Nanobody recognition of a Micromonospora Ryr domain protein

Target, a ryanodine receptor Ryr domain-containing protein from Micromonospora: MWQPQPIDTSGIELPQSVRDERETLSRQAHDIWAAKRLADGWRHGETRDDEKKTHPNLVAYEELDDDDKSYDRELIDGTIRLLIKLGFRIERDRD

Starting nanobody: EVQLAESGGGLVEPGGSLRLSCAASGRIFSIFLIGWGRQAPGKQRELVATILLGILSFYVDSVKGRFTISRDNAKNTVYLQMNSLKPEDTAVYYCNAIEKEDVFTGEGSWGQGTQVTVSS

The site comprised a largely hydrophobic helical surface, including target Leu25, Ile76, Ile80 and Leu83, and an adjoining strand from Phe88 to Arg92. The nanobody's CDR2 loop paired with that strand, while CDR1 and CDR3 met the helices. Residues are numbered sequentially along each chain, without an antibody scheme, and all edits are in the nanobody. Every structure and outcome here was computed, and no affinity was measured. Each mutant was made from the best design so far, the incumbent, and compared with it.

Phe32Leu/Leu33Gly/Ser57Tyr was predicted to be severely damaging. No reliable complex emerged. In CDR1, Phe32 had rested against target Leu75, Ile76 and Thr79, while Leu33 only grazed the surface. In CDR2, Ser57 had hydrogen-bonded to the backbone of target Glu91 and to Asp93. Lost hydrophobic bulk or a crowded strand could have been responsible.

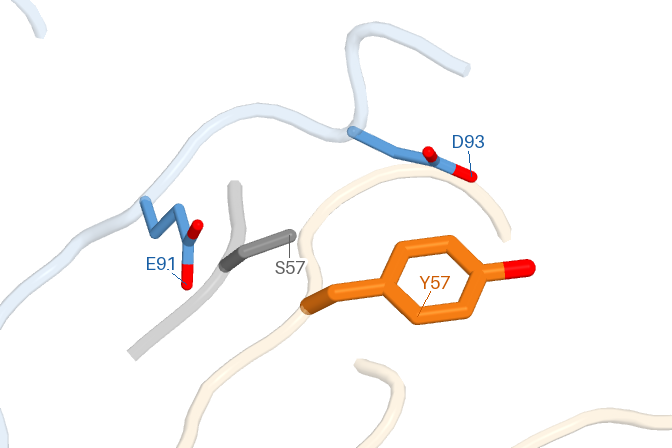
Ser57Tyr near target Glu91 and Asp93, with the old side chain gray, the new one orange and target residues blue. Dashes in these pictures mark polar contacts in a single prediction; only those that persist from model to model count as bonds in the text.

With Ser30Thr/Tyr59Arg, predicted binding was much stronger, and this mutant became the incumbent. In CDR1, Ser30 had scarcely reached target Ile32, whereas threonine lay against target Lys36. In CDR2, Arg59 kept the tyrosine's backbone hydrogen bond to target Arg89 and added a salt bridge to Glu91. Neighboring CDR1 residues also gained contacts, so the credit could not be apportioned.

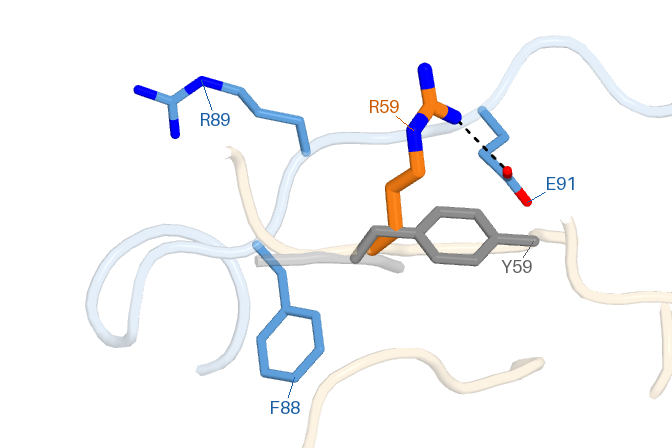
Tyr59Arg beside target Phe88, Arg89 and Glu91.

Leu53Thr/Arg59Phe was disfavored by the calculation. In CDR2, threonine gave up the leucine's contact with target Leu25, although it reached target Ile32 and made a hydrogen bond to Gln28 involving the backbone. Phe59 preserved the strand pairing but could not form the salt bridge. Either loss may have mattered.

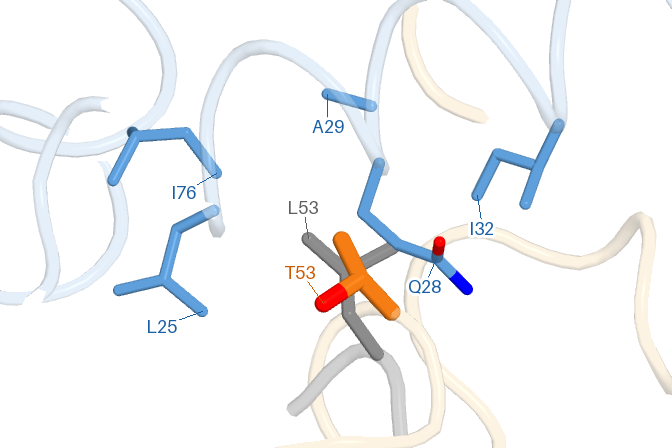
Leu53Thr among target Leu25, Gln28, Ala29, Ile32 and Ile76.

Ile28Val was predicted to be tolerated, with essentially no change, and was not retained. Neither side chain at this CDR1 position touched the target consistently, which probably made one methyl group immaterial.

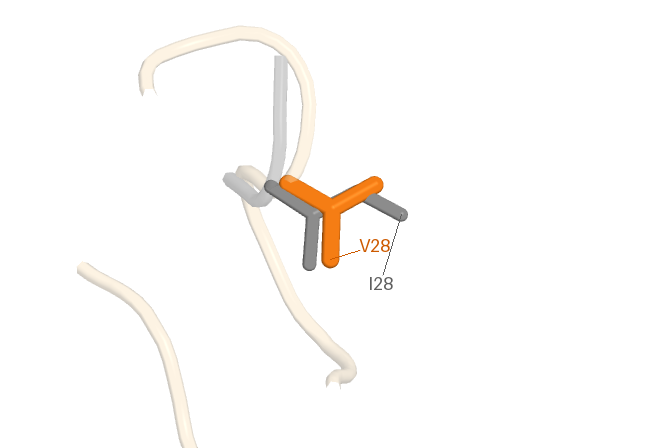
Ile28Val, with no target residue close enough to be drawn.

Predicted binding was far weaker for Thr50Leu/Ile55Arg/Ser57Lys. The three CDR2 edits looked productive locally: Leu50 added target Phe88 to its contact with Leu83, Arg55 formed a salt bridge with target Glu21, and Lys57 kept the backbone bond to target Glu91. CDR1, however, lost contacts with target Ala35, Lys36 and Asp40. The new contacts did not explain the result.

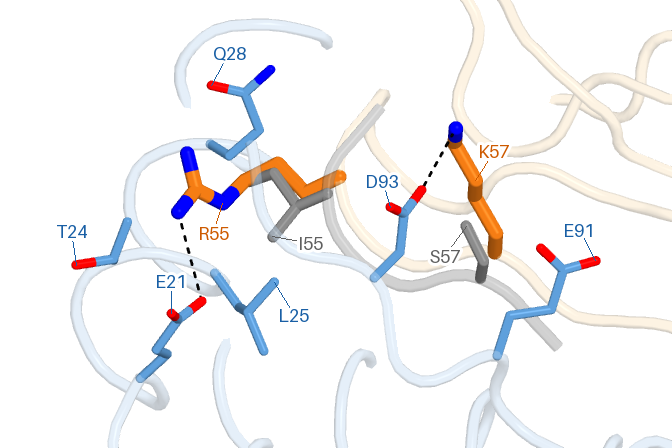
Ile55Arg and Ser57Lys near target Glu21, Leu25, Gln28, Glu91 and Asp93.

The calculation strongly disfavored Phe32Asn/Leu53Thr. Both edits put small polar groups where hydrophobic side chains had covered the target helices, and no dependable arrangement was found. Because Thr53 had been accommodated in an earlier complex, suspicion fell mainly on the loss of Phe32.

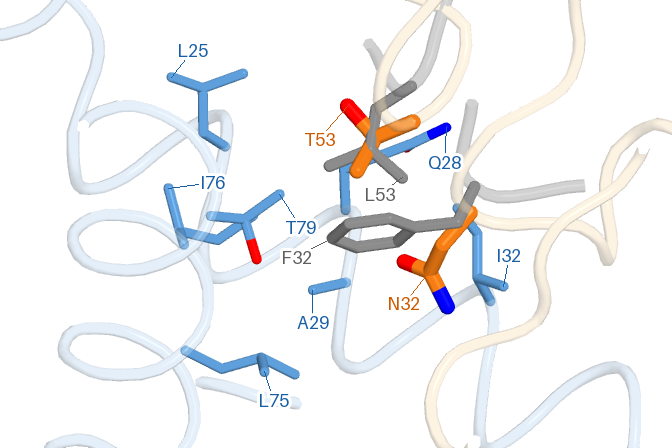
Leu53Thr and Phe32Asn facing target Leu25, Ala29, Ile32, Leu75, Ile76 and Thr79.

Phe29Val/Ser57Asp/Phe58Leu was also predicted to be highly damaging. In CDR1, valine lost the phenylalanine's contacts with target Ala35, Lys36 and Ala39. Asp57 put a negative charge beside target Glu91. Leu58 still met target Leu83, Phe88 and Ile90 but no longer reached Ile80. Repulsion and poorer hydrophobic filling were both plausible causes.

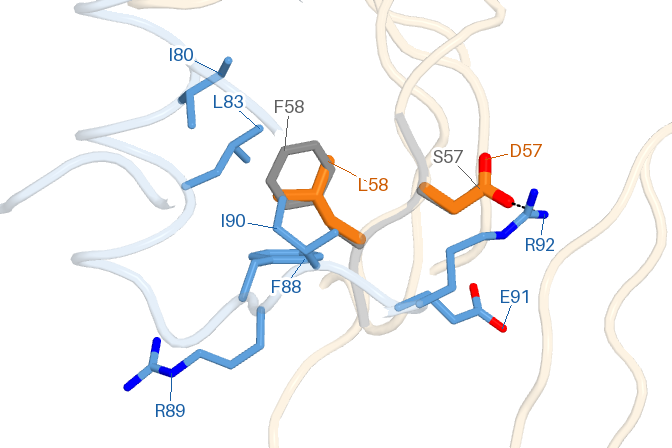
Phe58Leu and Ser57Asp near target Ile80, Leu83, Phe88, Ile90 and Glu91.

Leu56Tyr gave stronger predicted binding and became the incumbent. This CDR2 leucine had touched target Leu25 and Ile90. Tyrosine kept both, extended to target Val18 and Arg92, and hydrogen-bonded to Ser17, Glu21 and the backbone of Ser17 and Val18. A ring tipped with a hydroxyl apparently suited this hydrophobic patch with a polar rim, even though some CDR1 contacts were lost.

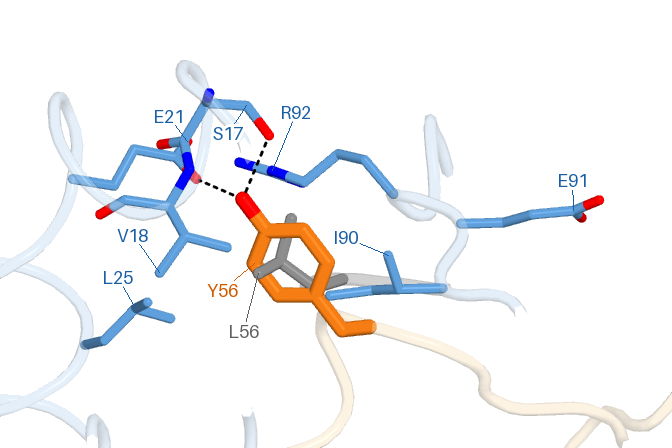
Leu56Tyr among target Ser17, Val18, Glu21, Leu25, Ile90 and Arg92.

Ile31Arg/Arg59His/Glu99Asp was predicted to be advantageous, and all three edits were carried forward. Their own contacts did not explain why. Arg31 in CDR1 brought positive charge near target Lys36, Asp99 in CDR3 lost the glutamate's salt bridge to that lysine, and His59 kept its backbone bond but lost the bridge to target Glu91. Nanobody Arg27 and Ile28 did settle against the target helix around Ala35 to Ala39, possibly compensating. The salt bridge at position 59 was evidently dispensable in this combination.

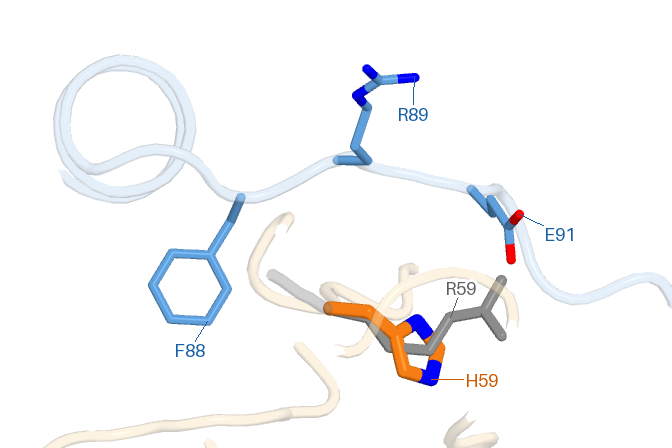
Arg59His beside target Phe88, Arg89 and Glu91.

The reversion Tyr56Leu made predicted binding much weaker. Leucine still touched target Leu25 and Arg92 but lost Val18, Ile90 and the hydrogen bonds around Ser17 and Glu21. The helix contacts of nanobody Arg27 and Ile28 also lapsed. This single edit supported the value of tyrosine in a second background.

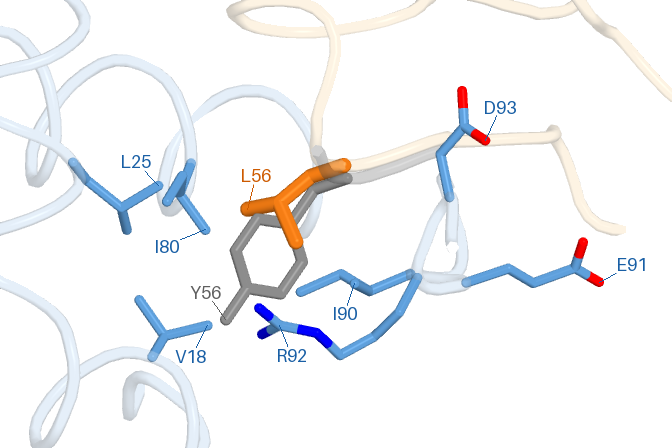
Tyr56Leu near target Val18, Leu25, Ile90 and Arg92.

Phe32Arg/Glu101Thr was heavily disfavored by the calculation. No trustworthy complex was obtained. The first edit introduced a charge where the ring had met target Ala29, Leu75, Ile76 and Thr79. The second removed a CDR3 carboxylate that had hydrogen-bonded to target Trp33 and paired with Arg37. Either might have been enough.

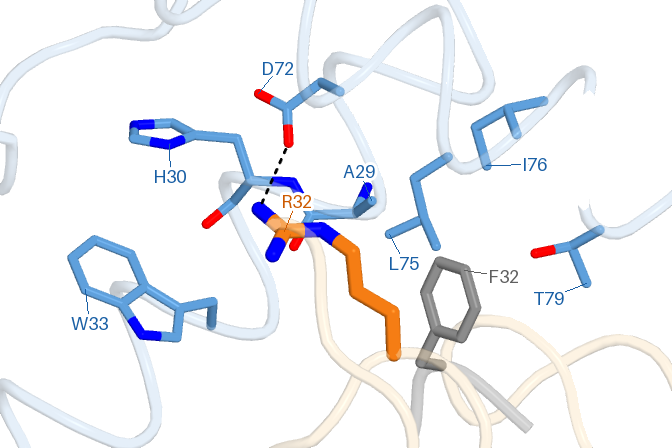
Phe32Arg among target Ala29, Trp33, Leu75, Ile76 and Thr79.

For Thr30Ser/Tyr56Leu, predicted binding was again far weaker. Serine loosened the threonine's contact with target Ile32, and Leu56 retained only target Leu25. Since Tyr56Leu alone had been very costly, the serine's share remained uncertain.

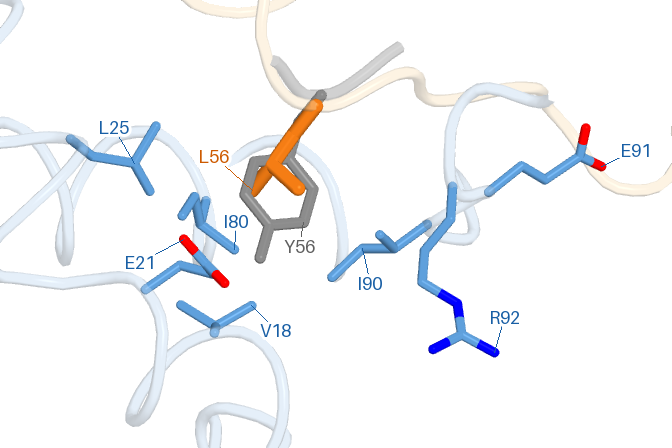
Tyr56Leu near target Val18, Glu21, Leu25, Ile90 and Arg92.

Thr30Val/Gly54Ser/Ser57Pro was predicted to be severely damaging. The model could not place it with confidence. Valine removed a hydroxyl near target Ile32, and serine added a side chain to CDR2 near target Asp93. Proline, lacking an amide hydrogen, probably disrupted the backbone pairing with target Glu91, although it was not tested alone.

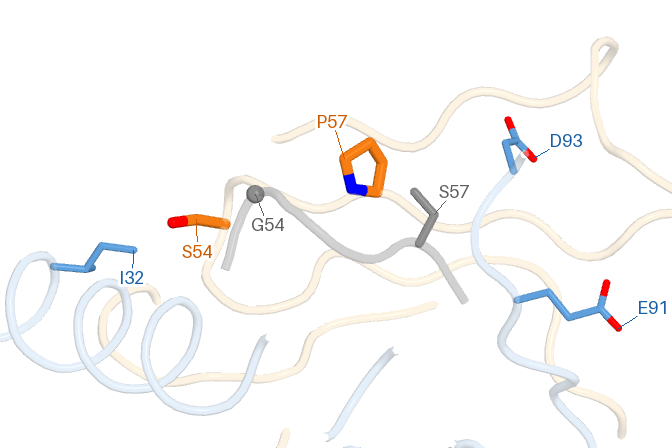
Ser57Pro and Gly54Ser near target Ile32, Glu91 and Asp93.

The calculation disfavored Leu53Ile/Asp99Trp/Val103Trp. Ile53 reproduced the leucine's contacts, and the CDR3 tryptophans touched only the same target residues as their predecessors, Lys36 and Leu75 respectively. The added bulk thus found no new partners, while nanobody Ile28 lost its helix contacts. No single cause stood out.

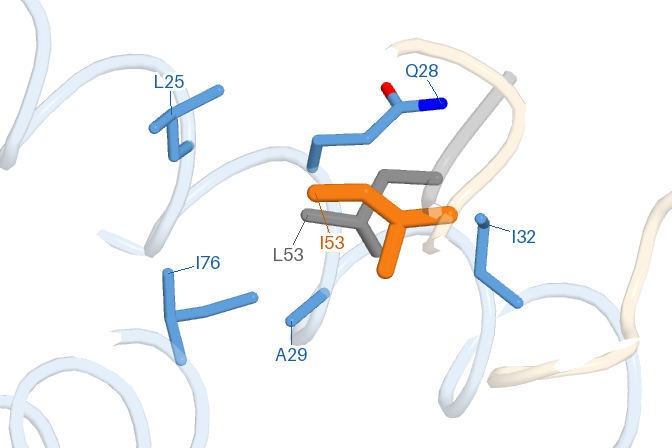
Leu53Ile among target Leu25, Gln28, Ala29, Ile32 and Ile76.

Ser57Glu/Phe58Ser made predicted binding much weaker. No credible complex remained. Glutamate would have brought negative charge close to target Glu91 and Asp93, while serine could hardly replace a ring spanning target Ile80, Leu83, Phe88 and Ile90.

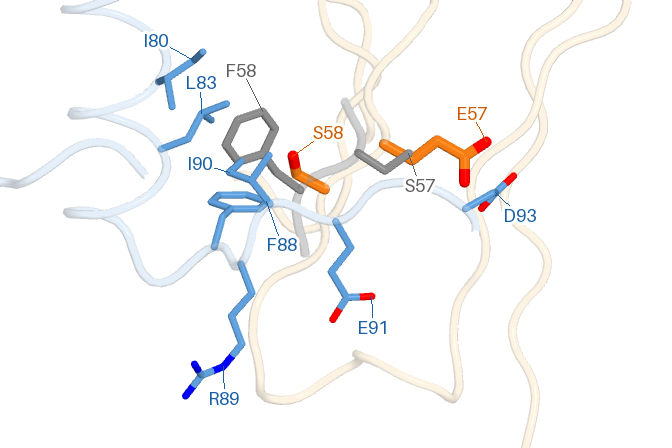
Phe58Ser and Ser57Glu near target Ile80, Leu83, Phe88, Ile90, Glu91 and Asp93.

Thr30Pro/Thr50Ser was strongly disfavored by the calculation. Proline still touched target Ile32, and Ser50 lost only a marginal contact with target Leu83, too little to explain so large an effect. Nanobody Ile28 again left the helix, suggesting that proline may have reshaped CDR1.

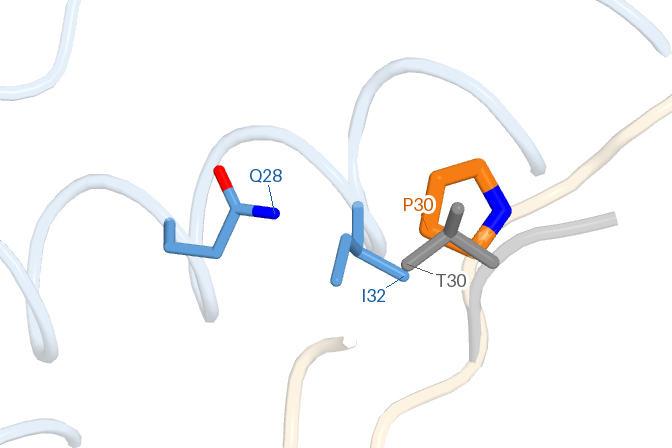
Thr30Pro beside target Gln28 and Ile32.

The best design overall carried Ser30Thr/Ile31Arg/Leu56Tyr/Tyr59His/Glu99Asp. Its complex was confidently modelled, and its predicted binding was much stronger than that of the starting nanobody.

Final nanobody: EVQLAESGGGLVEPGGSLRLSCAASGRIFTRFLIGWGRQAPGKQRELVATILLGIYSFHVDSVKGRFTISRDNAKNTVYLQMNSLKPEDTAVYYCNAIDKEDVFTGEGSWGQGTQVTVSS

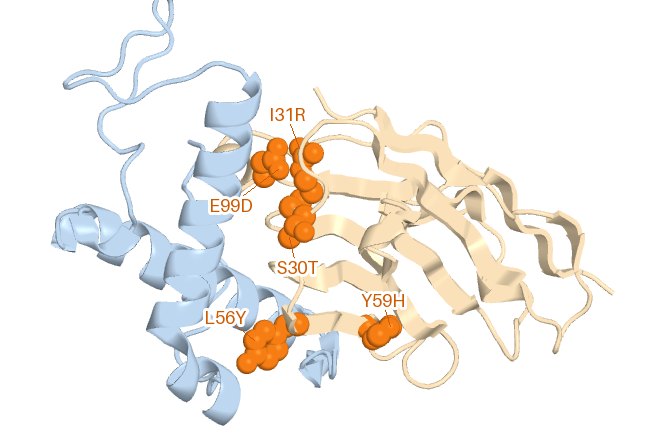
The whole final complex, with the target pale blue, the nanobody pale orange and side chains that differ from the start as orange spheres.

Against this target, the predictions favored a CDR2 backbone paired with target Arg89, Glu91 and Asp93, flanked by large side chains covering the helices. The clearest preference was for tyrosine over leucine at nanobody position 56, combining hydrophobic contact with hydrogen bonds near target Ser17 and Glu21. Evidence from combined edits favored Phe32 against target Leu75, Ile76 and Thr79, Phe58 between target Ile80 and Phe88, Leu53 near target Leu25, and a small, neutral Ser57 on the strand. Threonine at nanobody position 30 and arginine or histidine at 59 accompanied gains, and Glu101 complemented target Trp33 and Arg37.

The predictions argued against shrinking or charging the aromatic anchors, placing acids, bulky residues or proline at position 57, and disturbing Thr50 or the fit of CDR1, although these changes were never isolated. An extra salt bridge was by itself a poor guide to predicted binding.